Nanobody substitutions against a Helicobacter DksA/TraR zinc finger protein

The surface covered by the nanobody was a lysine-rich helix end, the partly hydrophobic, partly acidic loop after it, and a small patch near the N-terminus. It belonged to a DksA/TraR C4-type zinc finger domain-containing protein from an unclassified Helicobacter. All structures and binding outcomes here were computed, and none was checked by experiment.

Target sequence: MRHLEILKLGDVLNERLKHLEGISLAQTRHIKELNGQDIRDNADAVFLRSQIRLETSVLEKYHTEISEIKNSLKKIETKIYGVCEMCDDDISIERLRLKPHAKYCTSCRTIYEDHKSKEEL

Starting nanobody: QVQLVESGGGLVQAGGSLRLSCAASESSISDYAAGWFRQAPGPEREFVATITADGDETYYRNSVKGRFTISRDNAKNTVYLQMNNMKPEDTAVYYCAAWDPSRLSINDEDDYWGQGTQVTVSS

Structure prediction before any mutation:
């Protein structure tokens, strides 16, 4: 039953949210520690700056996924989760299991990606 | 034990506006999410707009986005749907619903529904 499958996805999303929030907090602390180190020579400065940039990029990806999960959980709570934002049809449960934050059904996603590809050419 | 009563339906010309009201009684709906759903002849009931208990988030069916606005006044225990620039395809029976977002039931047994109000949009 579709309603039950959506609730199961909600449980999975809640567990992932808790995990991501935990590792995001730990990585934020680590980046602060790196930023507090004294720079003693050019090689140390280059390496440290590189490391901070990499870890900041990863942290940004965590924050993006956290935001997507929170939005999807809110949609579940308000009974609109899994509705295609282009055609208003239901997004298949199979697609939502693979891409829980999908905004479009498969056919509308294809139309969106075709439009985007033509703009880049 | 929440009772929902819709009002404000009727006949309107295309391009016109209507405002639906959903008055709750017996109990407060301030802790409940709420929404408007509609049913045209034949197809199943479809969501139109939903709103969180505190009113911070609203969600709309794509075909009504920009034309319809859901709102709530928890002090009056009432949920509203402002429908502007109406089209014949908006013709349906409109239902108000409320539910506890923290206790979503497996079969929607704890959801509260109004009796429905007819909205007809003529060309």
């Amino acid at each position: 039953m579709r309603h039950l499958e959506i609730l199961k996805l909600g449980d999975v999303l809640n567990e992932r949210l808790k995990h991501l929030e935990g590792i995001s907090l730990a990585q934020t602390r680590h980046i602060k520690e790196l930023n507090g180190q004294d720079i003693r020579d050019n090689a140390d400065a280059v390496f440290l700056r590189s490391q901070i940039r990499l870890e900041t990029s990863v942290l940004e990806k965590y924050h993006t996924e956290i935001s997507e999960i929170k939005n999807s959980l809110k949609k579940i709570e308000t009974k609109i989760y899994g509705v295609c934002e282009m055609c208003d049809d239901d997004i298949s449960i199979e697609r939502l299991r693979l891409k829980p934050h999908a905004k479009y059904c498969t056919s509308c996603r294809t139309i969106y990606e075709d439009h985007k590809s033509k703009e880049e050419l | 034990q929440v009772q929902l009563v819709e009002s404000g339906g009727g006949l309107v010309q295309a391009g016109g506006s209507l405002r639906l009201s959903c008055a709750a009684s017996e109990s407060s709906i301030s802790d409940y999410a709420a929404g408007w759903f509609r049913q045209a002849p034949g197809p199943e009931r479809e969501f139109v707009a939903t709103i969180t208990a505190d009113g911070d988030e609203t969600y709309y069916r794509n075909s009504v986005k920009g034309r319809f606005t859901i709102s709530r006044d928890n002090a009056k225990n009432t949920v509203y749907l402002q429908m502007n620039n109406m089209k014949p395809e908006d013709t349906a029976v409109y239902y108000c619903a409320a539910w506890d977002p923290s206790r979503l039931s497996i079969n929607d047994e704890d959801d509260y529904w109004g009796q429905g109000t007819q909205v007809t949009v003529s060309s």

Numbering is sequential along each chain and follows no antibody scheme. At the start, the binder's CDR2 lay across target Lys74, Thr78 and Ile80, its CDR3 reached His3, Leu7 and Ile76 to Lys79, and its framework met the loop from Ile80 to Asp88. In each round a script made substitutions in the best binder so far, the parent sequence, and the variant was compared with that parent.

In round 1, when it came to T50F in CDR2, predicted binding got worse. The binder's Thr50 had packed on target Thr78 and Ile80 and hydrogen-bonded to the Thr78 backbone. The variant could not be placed with confidence, perhaps because a phenyl ring was too large for that space.

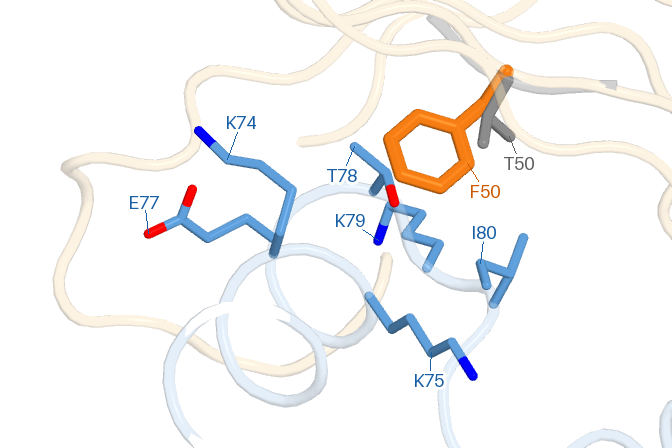
T50F overlaid on the parent pose near target Thr78 and Ile80, with the old side chain gray, the new one orange and target residues blue. The close-ups each come from a single predicted structure, whose polar contacts are dashed; a bond that most other predictions lack is treated as absent in the text.

In round 2, the binder bearing T50V was predicted to stick about as well as the parent sequence. Valine, similar in shape to threonine, gave up the hydrogen bond but still packed on target Thr78 and Ile80, suggesting that fit mattered more than the hydroxyl. Elsewhere, binder Glu57 gained a salt bridge to target Lys74, while binder Leu104 left target Leu7 and Ile76. The parent was kept.

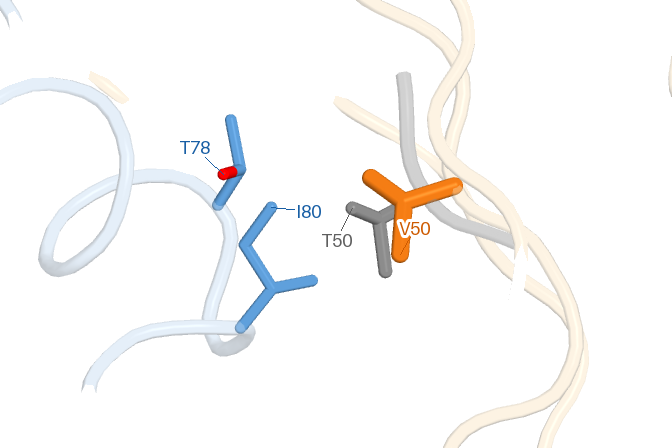
T50V beside target Thr78 and Ile80.

Round 3 tried D56G, P101R and R103T; modelled binding dropped. Of the replaced residues, only Pro101 in CDR3 had made steady contact, against target Glu77. Removing a rigid proline may have loosened the loop, but no reliable pose emerged and the effects could not be separated.

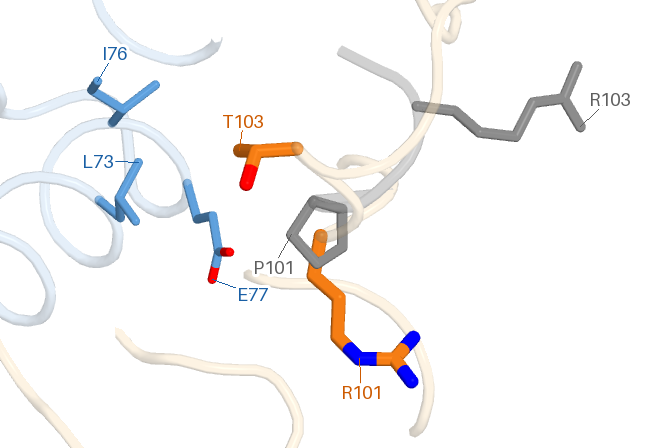
R103T and P101R overlaid on the parent pose near target Leu73, Ile76 and Glu77.

Carrying T50V, S105E and I106E, the round 4 complex appeared more stable in the model and supplied the new parent sequence. The binder's Val50 packed as before. Its Glu105 lost serine's backbone hydrogen bond to target His3 and only grazed Leu7, while its Glu106 brushed His3. In CDR2, Thr52 gained packing on target Thr78, and Asp56 a salt bridge to target Lys74. Since T50V alone had been neutral, the CDR3 changes probably contributed, though their sparse contacts did not show how.

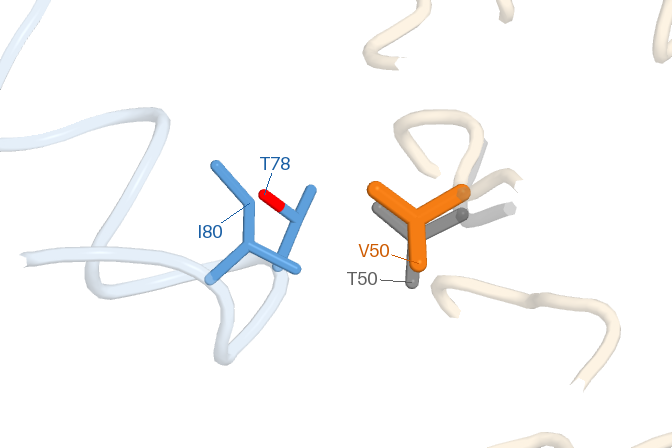
T50V with target Thr78 and Ile80.

Round 5 made the substitutions D56Y, E57W, W99A and D111W, and the predicted outcome was a large decline. The binder's Asp56 and Asp111 had formed salt bridges with target Lys74 and Lys79, and its Glu57 had lain against Lys74. Its Trp99 had covered target Thr78 and Lys79 and hydrogen-bonded to the Glu77 backbone. No dependable pose remained, plausibly because charge pairing and a large packing surface went together.

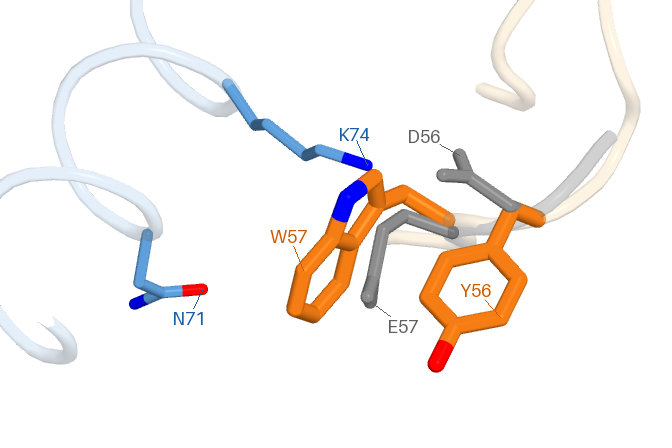
E57W and D56Y overlaid on the parent pose near target Asn71 and Lys74.

In round 6, the E57W, W99E, L104I and E105V form was predicted to grip far less tightly. The binder's Trp99 was again removed, along with Leu104, which had packed on target Leu7, Ile76, Glu77 and Lys79. A glutamate at 99 would offer little flat surface and sit near the target's acidic Glu77. That was only one possible cause, as the complex was too uncertain to read.

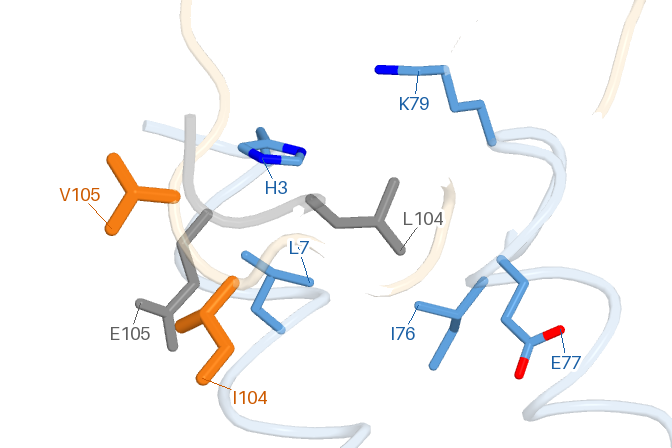
L104I and E105V overlaid on the parent pose near target His3, Leu7, Ile76, Glu77 and Lys79.

As for T52I, E105Y, E106V and D111M in round 7, predicted binding got much worse. The binder's Thr52 had rested on target Thr78 and its Asp111 had paired with target Lys79, whereas the glutamates made only glancing contact. Methionine could not preserve that charge pair, but without a credible pose no single substitution could be blamed.

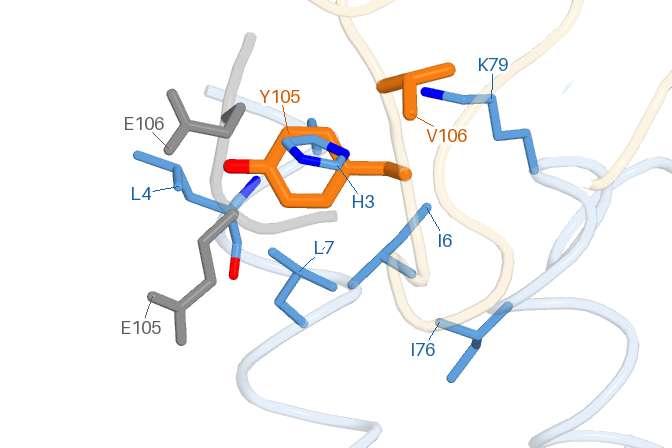
E105Y and E106V overlaid on the parent pose near target His3, Leu4, Leu7 and Lys79.

The round 8 binder, bearing E105L, was expected to stick about as well as the parent sequence, which stayed in place. Leucine made a backbone hydrogen bond to target His3, while binder Thr52 lost its packing on target Thr78 and binder Leu104 its packing on target Lys79. Position 105 apparently did not need a negative charge.

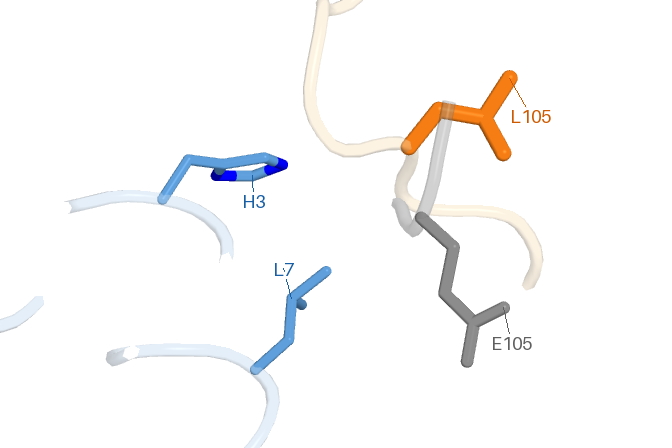
E105L beside target His3 and Leu7.

Round 9 tried I51L, Y59F, W99F and L104I; modelled binding rose, and all were carried forward. The binder's Phe59 lost tyrosine's hydrogen bond to target Asn71 and its contact with Thr78, but packed on Asn71, Lys74, Lys75 and Ile80. Its Phe99 still covered target Thr78 and Lys79, without tryptophan's hydrogen bond. Its Ile104 kept the packing on target Glu77, shed the rest and made a backbone hydrogen bond to His3, while its Leu51 remained marginal.

Binder Ala33 and Thr52 also settled against target Glu77, and Thr52 against Lys74, although binder Asp56 lost its salt bridge. Smaller rings may have let the binder sit closer, but the gain belonged to the set as a whole.

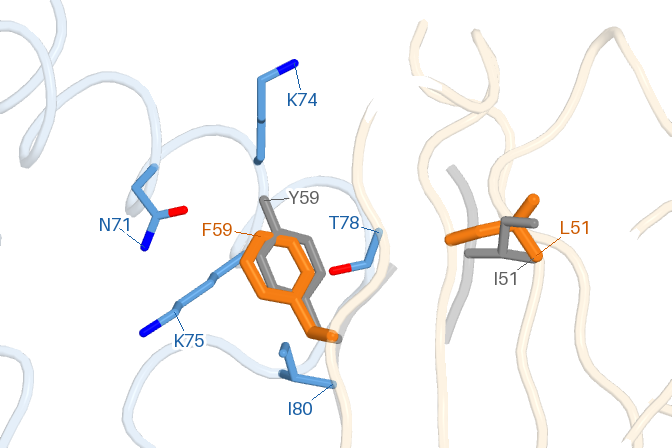
Y59F and I51L with target Asn71, Lys74, Lys75, Thr78 and Ile80.

With A33K, F59L, F99Y and D110E, the round 10 complex appeared far less stable in the model. The binder's Ala33, in CDR1, had fitted against target Glu77 and Thr78, where lysine might be crowded. Both phenylalanines were replaced too, and the acidic residue at 110, paired with target Lys79, was lengthened. No convincing pose was found to distinguish these effects.

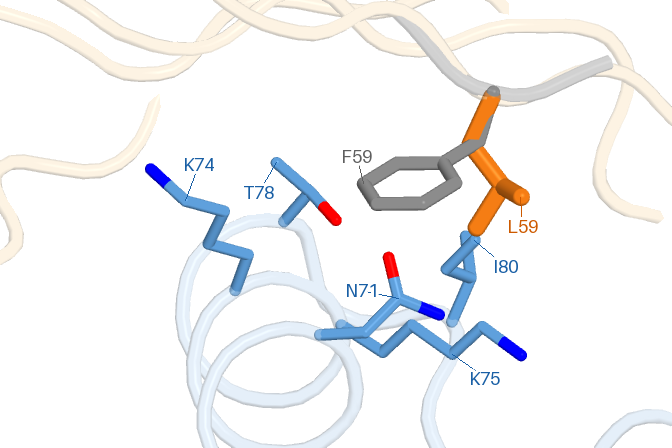
F59L overlaid on the parent pose near target Asn71, Lys74, Lys75, Thr78 and Ile80.

Round 11 made one substitution, E57Y, and the predicted outcome was an improvement. The binder's glutamate had packed on target Lys74 alone; tyrosine kept that contact and extended it to Asn71. A ring can lie along the hydrocarbon part of a lysine, and this broader coverage probably explained the gain. The variant became the parent sequence.

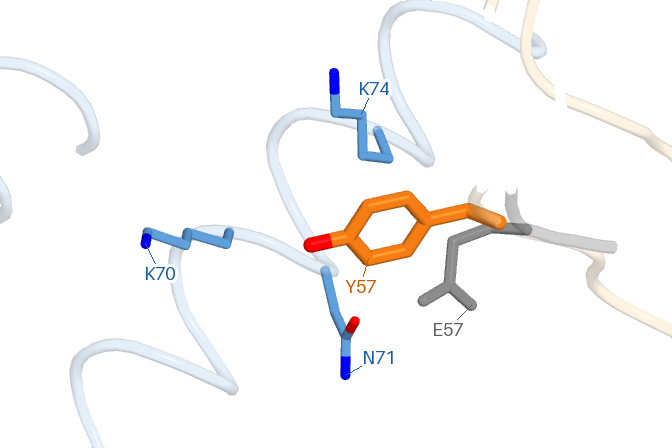
E57Y beside target Lys70, Asn71 and Lys74.

The A33N, V50I, F99V and P101A form in round 12 was predicted to grip much less tightly. All the replaced residues had packed on the target stretch from Glu77 to Ile80. Enlarging binder positions 33 and 50 while shrinking 99 and 101 may have spoiled that fit, though the variant gave no trustworthy pose to confirm it.

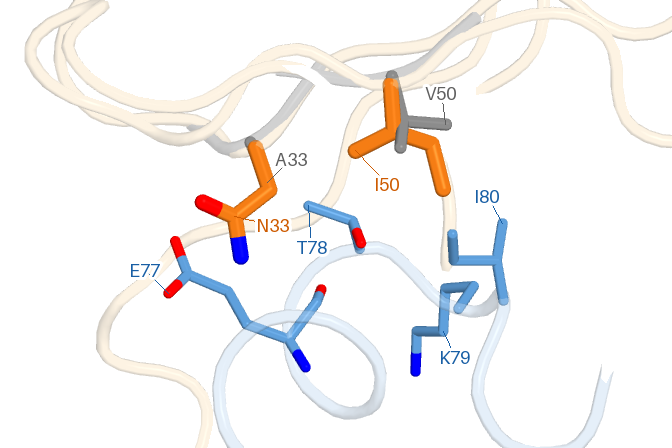
V50I and A33N overlaid on the parent pose near target Glu77 to Ile80.

When it came to F59L alone, in round 13, predicted binding got far worse. Leucine kept target Ile80 and reached Glu85, but lost Asn71, Lys74 and Lys75. Binder Ser63 also lost its backbone hydrogen bond to target Asp88, and a restored salt bridge from binder Asp56 to target Lys74 did not compensate. Hydrophobicity alone seemed insufficient, and the ring was probably needed to span helix and loop. This substitution could also have accounted for round 10.

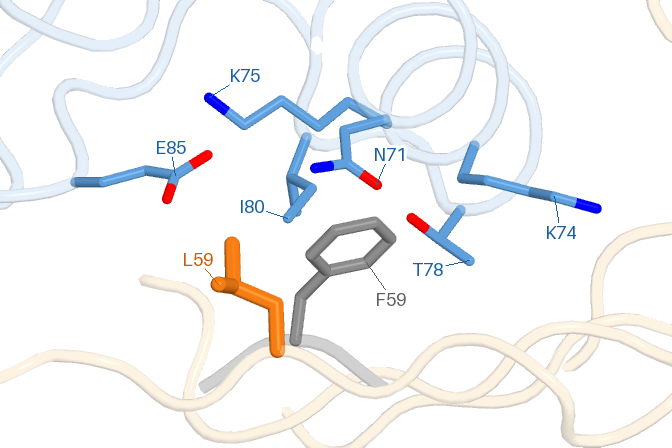
F59L with target Asn71, Lys74, Lys75, Thr78, Ile80 and Glu85.

In round 14, the binder bearing F59M, F99Y, E106D and D111T was predicted to stick far worse than the parent sequence. Methionine packed on target Lys75, Ile80 and Glu85 but missed Asn71 and Lys74, and the binder's Ser63 and Asp56 contacts changed as they had with leucine. Its Tyr99 kept phenylalanine's contacts, its Asp106 stayed peripheral, and its Thr111 lost the salt bridge to target Lys79. The missing ring and missing charge were the likeliest causes.

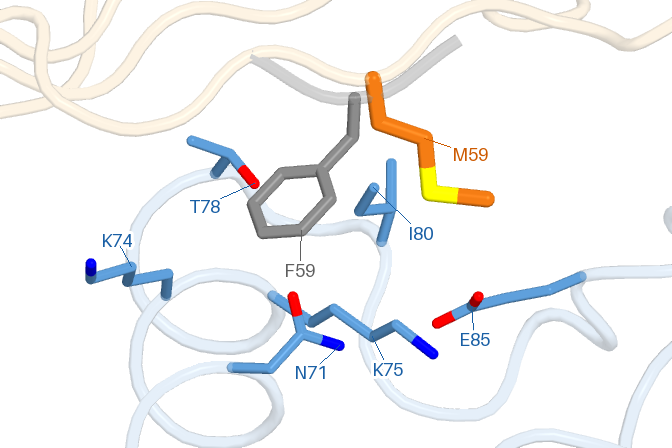
F59M with target Asn71, Lys74, Lys75, Thr78, Ile80 and Glu85.

Round 15 tried L51F, D54S, I104T and D110K; modelled binding held roughly steady, and the parent was retained. Binder positions 54 and 110 lost their salt bridges to target Lys74 and Lys79, Thr104 only skimmed target His3, and Phe51 remained marginal. However, binder Asp56 paired with Lys74 and binder Asp108 engaged His3. Neighbouring acidic residues seemed able to cover for one another, with Asp111 still serving Lys79.

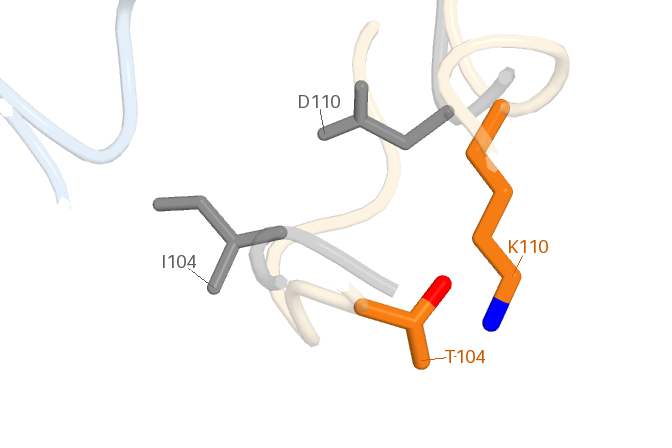
I104T and D110K, with the old binder overlaid on the new pose and no target residue close enough to draw.

Carrying T52V, A53L and N107S, the round 16 complex appeared much less stable in the model. The binder's Thr52 had packed on target Lys74 and Glu77, and its Ala53 backbone had hydrogen-bonded to Glu77. Its Asn107 had held target His3 through packing and a backbone hydrogen bond. Leucine may have crowded the CDR2 turn, but the variant's placement was too doubtful to tell.

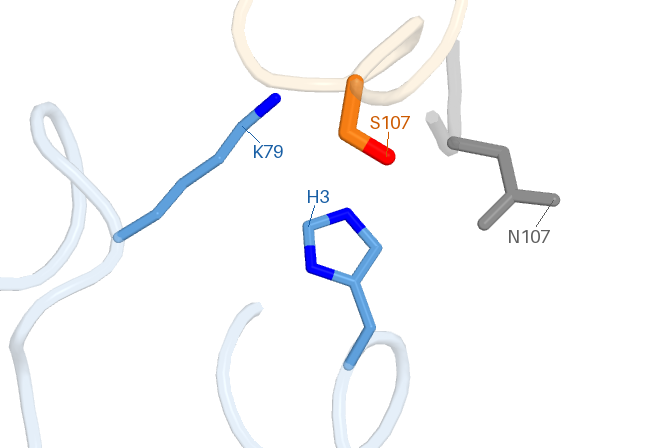
N107S near target His3 and Lys79.

Round 17 introduced A33T, Y57D and F59Y, and the predicted outcome was a steep decline. Aspartate removed the ring that had covered target Asn71 and Lys74, while threonine added bulk against target Glu77 and Thr78. Tyr59 had been accommodated in earlier parents, making it a weaker suspect, although no firm pose was available to check.

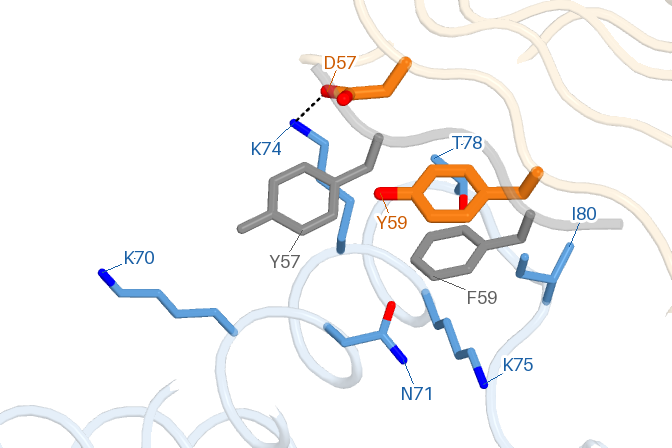
F59Y and Y57D near target Asn71, Lys74, Lys75, Thr78 and Ile80.

The A53N, F59W, I104N and D110Q form in round 18 was predicted to grip far less tightly, and its position on the target was unresolved. Binder positions 104 and 110 had tolerated change in round 15. Suspicion therefore fell on the larger ring at 59, between the target's helix and Ile80, or on added bulk at 53, beside target Glu77.

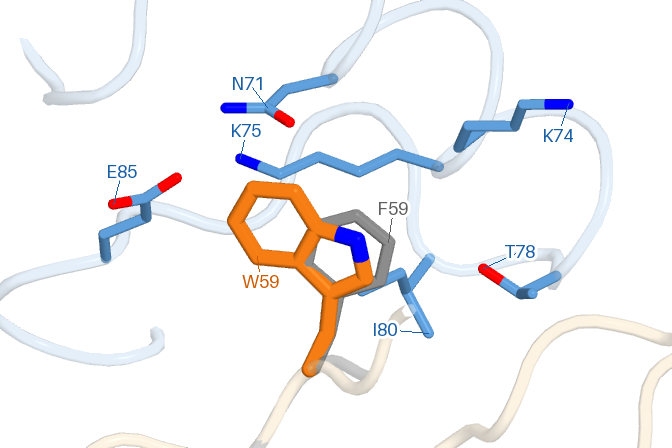
F59W overlaid on the parent pose near target Asn71, Lys74, Lys75, Thr78 and Ile80.

The best design overall came from round 11 and carried T50V, I51L, E57Y, Y59F, W99F, L104I, S105E and I106E. Its predicted binding was far better than the starting nanobody's, though the modelled interface was only moderately confident.

Final nanobody: QVQLVESGGGLVQAGGSLRLSCAASESSISDYAAGWFRQAPGPEREFVAVLTADGDYTFYRNSVKGRFTISRDNAKNTVYLQMNNMKPEDTAVYYCAAFDPSRIEENDEDDYWGQGTQVTVSS

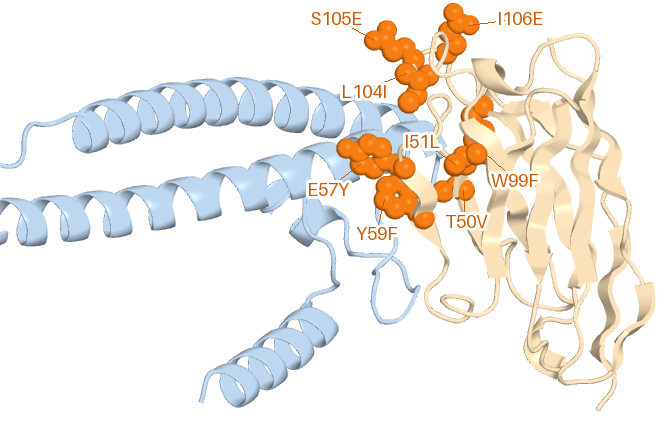
The whole final complex, with the target pale blue, the binder pale orange and side chains that differ from the start as orange spheres.

The predictions favored aromatic rings over the target's helix end. The clearest evidence was for binder Tyr57 on target Asn71 and Lys74, and binder Phe59 reaching from those residues to Lys75 and Ile80. They also favored a compact valine or threonine at 50, against target Thr78 and Ile80. Less directly, they supported phenylalanine or tryptophan at 99 over target Thr78 and Lys79, small residues at 33 and 53 beside target Glu77, and acidic partners for the target's Lys74 and Lys79, notably binder Asp111. The binder's framework contacts from Phe47 and from Arg61 to Ser63 persisted on the target loop but were never tested by substitution, while positions 51, 104 and 105 accepted some variety. The things to avoid were a bulky ring at 50, an aliphatic side chain at 59 and, more tentatively, stripping away the ring at 99 or several acidic residues with no neighbour left to take over.